# Designing a minibinder for a Simiduia histidine kinase

The target is a multi-sensor hybrid histidine kinase from Simiduia.

Target sequence: MTSSSQPVDLATLQALFGDDHGLRLSILDEFCATTELYLSEFEAASTITAVGAVAHKLKSSARTVGANDLADICAGLEAAAKSGQQSVVDQLVPRLAPEIKKVSAFVASLPRT

Starting binder: SFKEEFKKIIKEVKKALIEKKDKMPERDKEAKMEFVENVFDLLEDENEEEIEENEEKYEFHFRVGKKIFKRILKNN

Predicted structure:
């Protein structure tokens, strides 16, 4: 049975770092802090090109930790920005904060010991 | 500089993965190579000024890359 409904696929970090759960938690905590910086960048972005550039960076970070639903939102933003599809950008940007919150809640729920 | 150090770490990870390809489970190698490709893709569209002026935005990948490199070395 897969757990593909989880906001973070821990198999990604397992493949990167093996059995070191403390390291996985450290990486996930850093990722969550990084998402706050990216949300600030999205709020400051004044052009569709700027939105796409931020989305490109967040997509990269999200793929790295296995936050694939978040990465998919970012990929859609990046593609829409390249195509000039402002209405798609406007639909997708509001999904970022809720997905980031799901990721943060998931990381907070993980055993620390 | 930060950009030079960042590129160096990613190149070292790639080099180590190539040299250790037969000693590492394929799934683990694929994940690490995907990270390398992901970082090169991230850097491909950027100039030196953006990276240096926004290094806090790229520190995540830099630290991950360093941790991956150290792990590859320890497993050998």
């Amino acid at each position: 049975m897969t757990s593909s409904s989880q906001p973070v696929d821990l198999a990604t970090l397992q493949a990167l770092f093996g059995d070191d759960h403390g390291l996985r938690l450290s990486i996930l905590d850093e990722f969550c802090a990084t998402t706050e910086l990216y949300l600030s960048e999205f709020e400051a972005a004044s052009t569709i090109t700027a939105v796409g550039a931020v989305a490109h960076k967040l997509k990269s970070s999200a793929r790295t930790v296995g936050a694939n639903d978040l990465a998919d939102i970012c990929a859609g933003l990046e593609a829409a920005a390249k195509s000039g599809q402002q209405s798609v950008v406007d639909q997708l940007v509001p999904r970022l904060a809720p997905e980031i919150k799901k990721v943060s809640a998931f990381v907070a729920s993980l055993p620390r010991t | 500089s930060f950009k030079e150090e960042f590129k160096k770490i990613i190149k070292e990870v790639k080099k180590a993965l190539i040299e250790k390809k037969d000693k590492m489970p394929e799934r683990d190698k694929e994940a690490k190579m995907e990270f390398v490709e992901n970082v090169f893709d991230l850097l491909e569209d950027e100039n030196e000024e953006e990276i240096e002026e926004n290094e806090e935005k790229y520190e995540f990948h830099f630290r991950v890359g360093k941790k991956i490199f150290k792990r590859i070395l320890k497993n050998n």

Every structure and binding effect here comes from a computer model's assessment of the interface, not from measurement.

## Step 1: K57I

Binder K57, on helix 3, touches target L37 and Y38 and forms a salt bridge with E41. What happens with isoleucine here?

Prediction: Computed binding holds steady, and the starting design remains the baseline. I57 rests against the target's Y38 and K57, so nonpolar contact may offset the lost salt bridge.

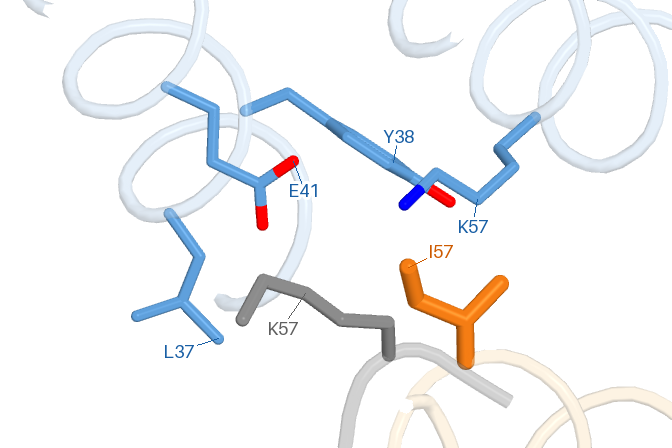
Binder K57I, old side chain gray and new orange, with target L37, Y38, E41 and K57 in blue. Only one of the repeated predictions is pictured each time, with dashes for its possible hydrogen bonds; the text counts only contacts that most of the models share.

## Step 2: R71V

Binder R71, on helix 3, lies against target F17 and hydrogen-bonds to its backbone. How does valine compare?

Prediction: Predicted affinity is far lower, and the binder cannot be placed reliably. Valine may be too short to reach F17.

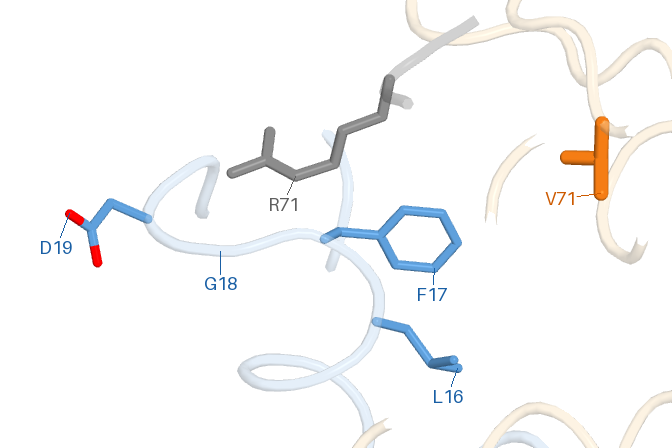
R71V, overlaid on the earlier pose, near target F17 and G18.

## Step 3: N38D, E50H, F60L

Binder N38, on helix 2, hydrogen-bonds to target S60 and T64, while loop residue E50 grazes target K57. On helix 3, F60 nestles among target I27, E30, F31, S61, T64 and V65. What if all three change?

Prediction: Computed binding goes down sharply, leaving no dependable structure. Lost aromatic packing or altered hydrogen bonding could be responsible, but the effects cannot be separated.

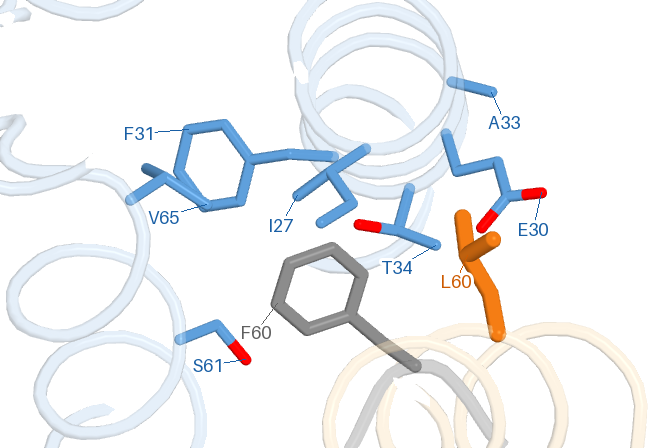
F60L among target I27, F31, S61 and V65.

## Step 4: K67A

Binder K67, on helix 3, touches target F17, L23 and I27 and pairs with E30. What does trimming it to alanine do?

Prediction: Computed binding goes up, and K67A joins the baseline. A67 still touches F17 and L23, while binder R63 gains a hydrogen bond to target S26 and contact with I27. A small side chain probably lets the helix settle against this hydrophobic patch.

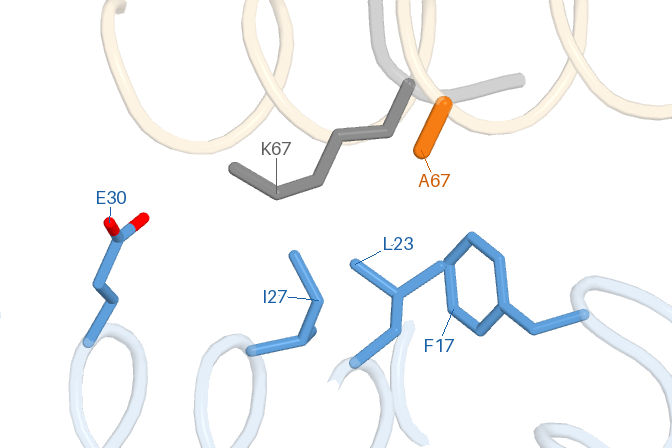
K67A with target F17, L23, I27 and E30.

## Step 5: F35L

Binder F35, on helix 2, leans on target T64. What follows if leucine replaces it?

Prediction: The mutation gives much lower predicted affinity and an uncertain binding mode. Leucine is also hydrophobic, so the ring's size or flat shape may matter.

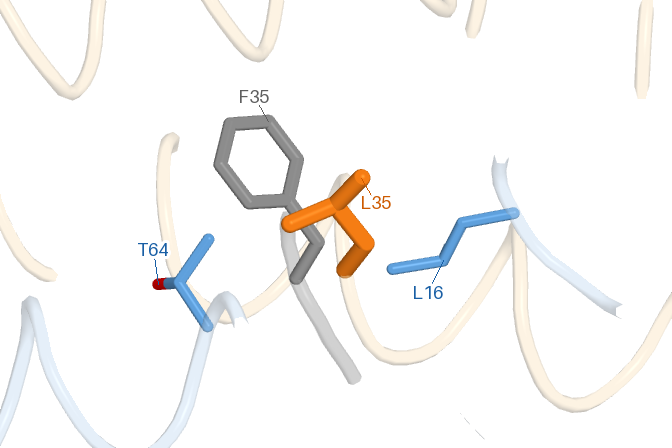
F35L beside target L16 and T64.

## Step 6: N54S, E56P, K57I

Binder loop residue N54 has no stable partner, and E56 touches target L37. Binder K57 contacts target Y38 and E41 but sits near the target's positive K57. How do these mutations fare together?

Prediction: Predicted affinity is higher, and all three enter the baseline. S54 stays free, P56 touches L37, and I57 meets target K57 and S61. Binder H61 gains a hydrogen bond to target T64. Proline may steady the start of helix 3 and isoleucine may relieve repulsion, though K57I alone was neutral earlier.

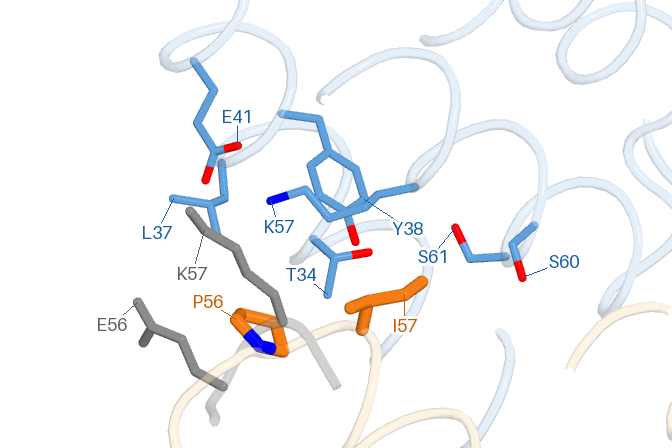
K57I and E56P with target L37, Y38, K57 and S61.

## Step 7: A31M, F35Y, I68E

Binder A31 brushes target A15 and L16, F35 meets target T64, and I68 covers target L16 and F17. What comes of adding bulk, a hydroxyl and a charge, respectively?

Prediction: Computed binding goes far down, with no trustworthy placement. Glutamate in a hydrophobic patch is one plausible cause, and crowding by the other mutations is another.

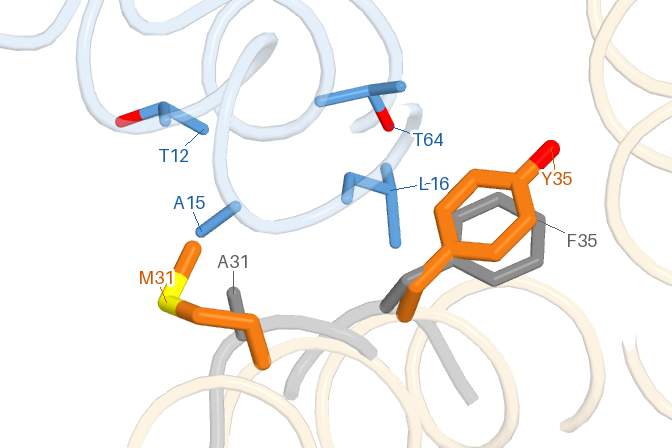
A31M and F35Y near target A15, L16 and T64.

## Step 8: V64F

Binder V64, on helix 3, sits against target F17, I27 and T64. How does a large ring fare here?

Prediction: Predicted affinity is lower. F64 additionally reaches target L13 and L16, but binder R63 loses target I27. Despite its wider reach, the ring may wedge the helix outward.

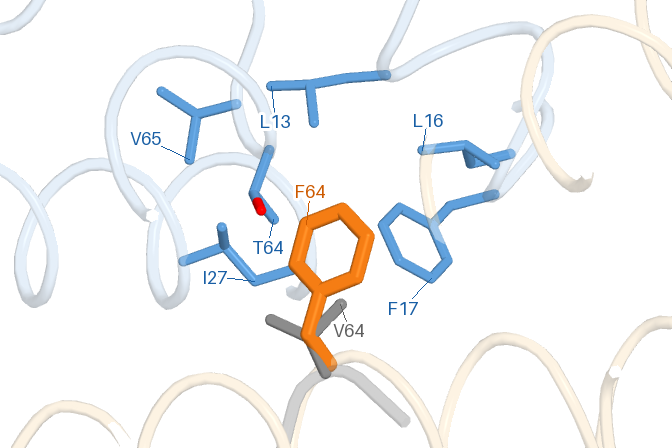
V64F among target L13, L16, F17, I27 and T64.

## Step 9: L42I

Binder L42, on helix 2, contacts target K57 and S60 and makes a backbone hydrogen bond to H56. Does its isomer behave differently?

Prediction: Computed binding goes down. I42 retains only S60, suggesting that branching next to the backbone fits this spot less well.

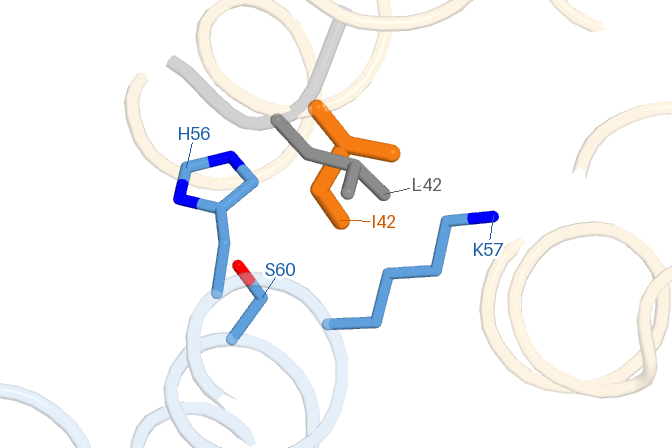
L42I with target H56, K57 and S60.

## Step 10: R71E

Binder R71 still touches target F17 and bonds to its backbone. What does reversing the charge do?

Prediction: Predicted affinity is about the same, so the baseline keeps R71. E71 loses the hydrogen bond but stays against F17. Given the valine result, reach may matter more than charge.

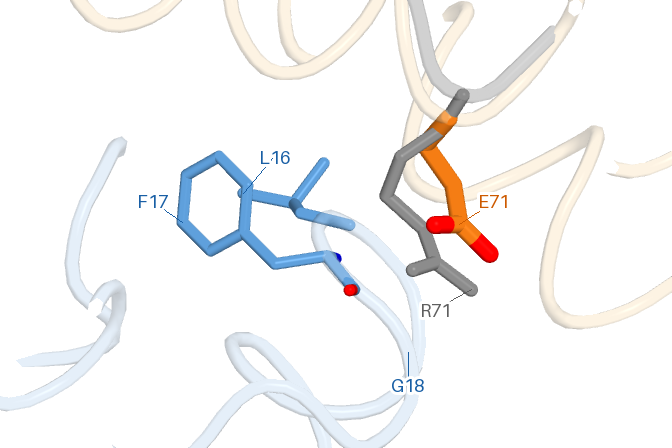
R71E beside target L16, F17 and G18.

## Step 11: I57L

Binder I57 lies against target K57 and S61. What if leucine takes its place?

Prediction: The swap lowers predicted affinity. L57 touches target Y38 and K57 but leaves S61, so isoleucine's shape probably suits this surface better.

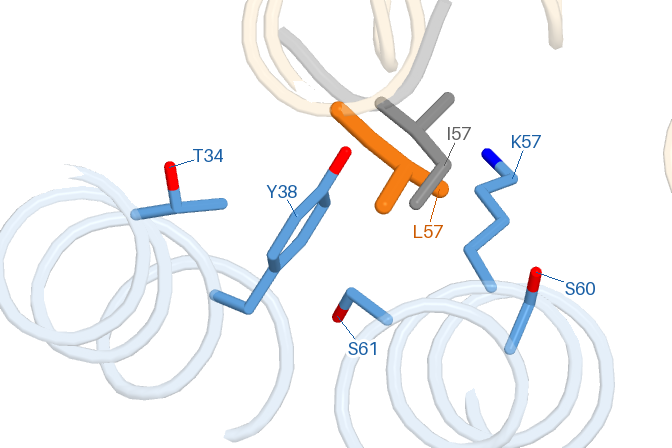
I57L with target Y38, K57 and S61.

## Step 12: R27E

Binder R27, on helix 2, only skims target A11 and A15. Does its charge matter?

Prediction: Computed binding is essentially unchanged, and the baseline stands. E27 just grazes A15, as expected of a peripheral position. New hydrogen bonds elsewhere, to target H56 and Y38, bring no evident benefit.

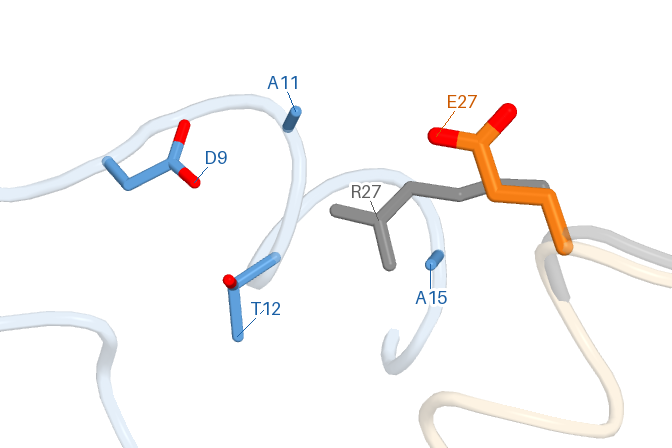
R27E near target A11 and A15.

## Step 13: F35T, H61Y, A67M

Binder F35 meets target T64, and A67 meets target F17 and L23. On helix 3, H61 touches target S60 and S61 and hydrogen-bonds to T64. What if F35 shrinks while the others grow?

Prediction: Predicted affinity is much lower, and the complex is poorly defined. Losing the F35 ring or crowding either other site could explain it.

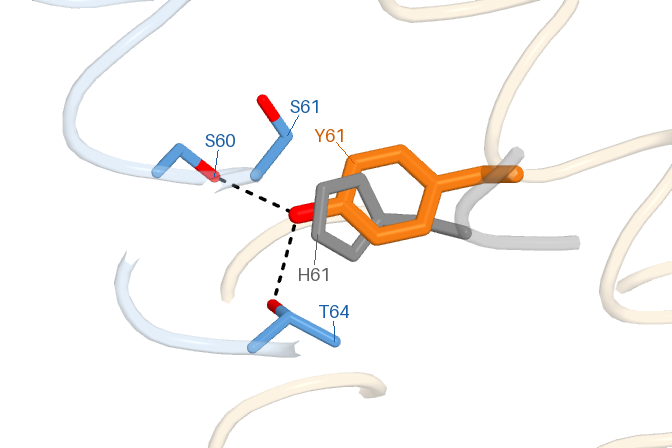
H61Y with target S60, S61 and T64.

## Step 14: F35Q

Binder F35 rests on target T64, which carries a hydroxyl. How does polar glutamine do?

Prediction: Computed binding goes down steeply, without a credible docked structure. Together with F35L, this suggests a need for the aromatic ring.

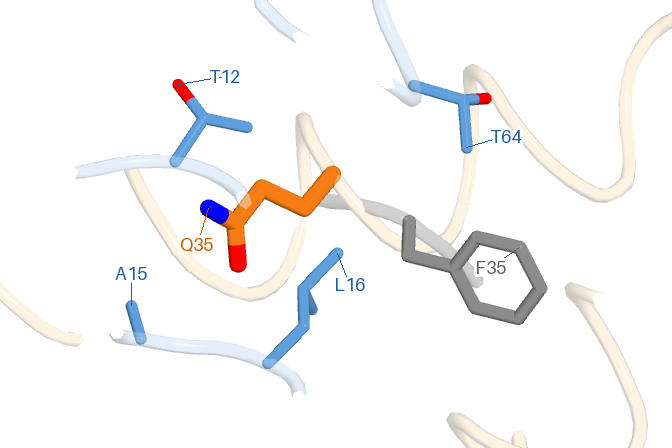
F35Q near target L16 and T64.

## Step 15: E46L, F60Y, R71K

Binder loop residue E46 has no lasting contact, F60 fills the pocket around target F31 and V65, and R71 holds target F17. What does this combination do?

Prediction: The result is far lower predicted affinity. L46 stays free, Y60 loses target S61, T64 and V65, and K71 shifts to target D20 and L23. Binder N38 loses its hydrogen bonds to target S60 and T64. Tyrosine's hydroxyl may disturb the pocket, though this step does not isolate it.

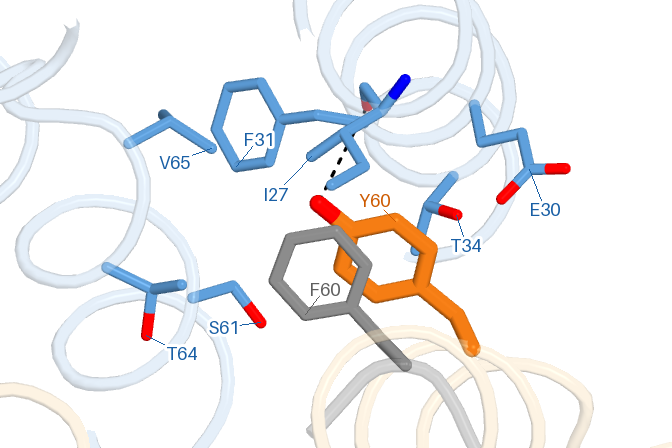
F60Y among target I27, F31, T64 and V65.

## Step 16: D41L, H61R, R71K

Binder D41, on helix 2, forms a salt bridge with target K59. Binder H61 bonds to target T64, and R71 to target F17. How does replacing them play out?

Prediction: Computed binding goes down heavily, and no reliable arrangement emerges. Removing the salt bridge or squeezing arginine into position 61 might contribute.

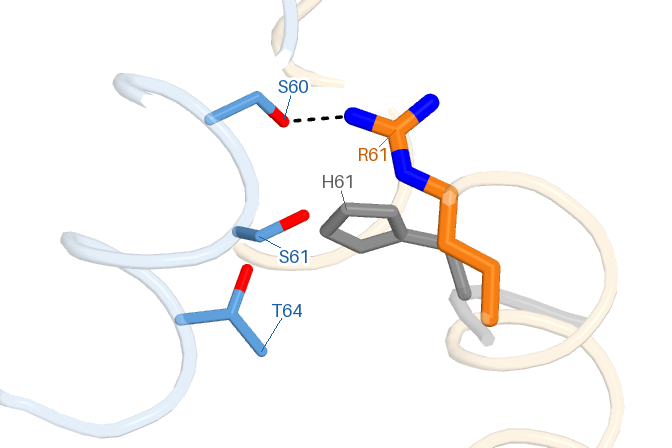
H61R beside target S60, S61 and T64.

## Step 17: D45E, H61F, V64F

Binder D45, on helix 2, touches target H56 and pairs with K82 near E78. Binder H61 and V64 both contact target T64. What if each gets larger?

Prediction: Predicted affinity is far lower, with the binder's position unresolved. V64F was already unfavorable alone, and losing histidine's hydrogen bond may add to the cost.

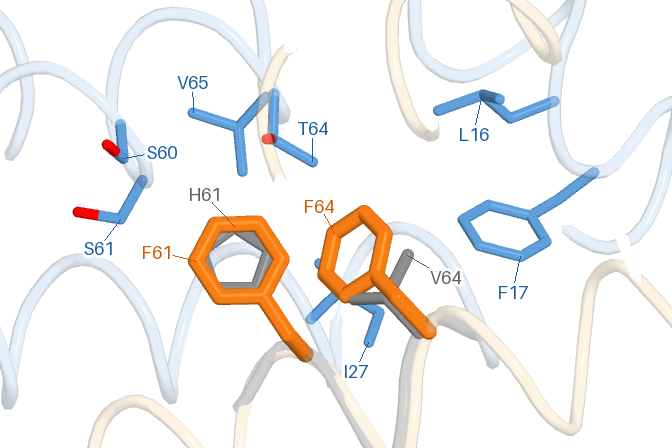
V64F and H61F with target F17, I27, S61 and T64.

## Step 18: V64A

Binder V64 contacts target F17, I27 and T64. What happens with the smaller alanine?

Prediction: Computed binding goes up, and V64A enters the baseline. A64 touches only F17, while binder P56 moves from target L37 to T34 and I57 gains a backbone hydrogen bond to target Y38. Less bulk may let helix 3 seat better.

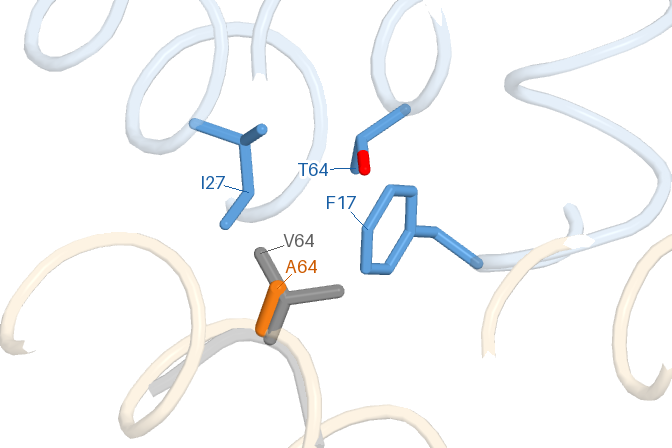
V64A with target F17, I27 and T64.

## What this target wants

The best design carries N54S, E56P, K57I, V64A and K67A, and its predicted affinity is far higher than the starting binder's.

Final binder: SFKEEFKKIIKEVKKALIEKKDKMPERDKEAKMEFVENVFDLLEDENEEEIEESEPIYEFHFRAGKAIFKRILKNN

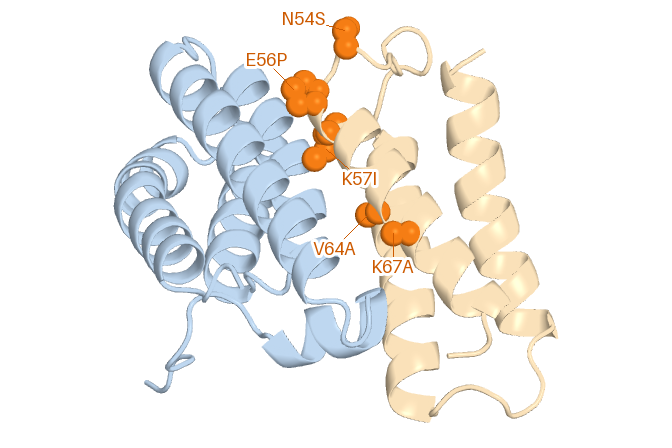
The final complex, target pale blue and binder pale orange, with mutated side chains as orange spheres.

The predictions favor phenylalanine at binder position 35, against target T64, and at 60, in the pocket lined by target I27, F31 and V65. Binder N38 and H61 supply hydrogen bonds around target S60 and T64, and hydrophobic I68 covers target L16 and F17. Of these positions, only 35 was mutated alone.

Facing target F17, the predictions prefer alanine at binder positions 64 and 67, and a long side chain of either charge at 71. Beside target K57, they favor leucine at 42 and isoleucine at 57, the latter alongside S54 and P56.

They argue against replacing F35, adding bulk at 64, shortening 71 to valine, or exchanging isomers at 42 and 57, and less certainly against altering F60, H61 or I68.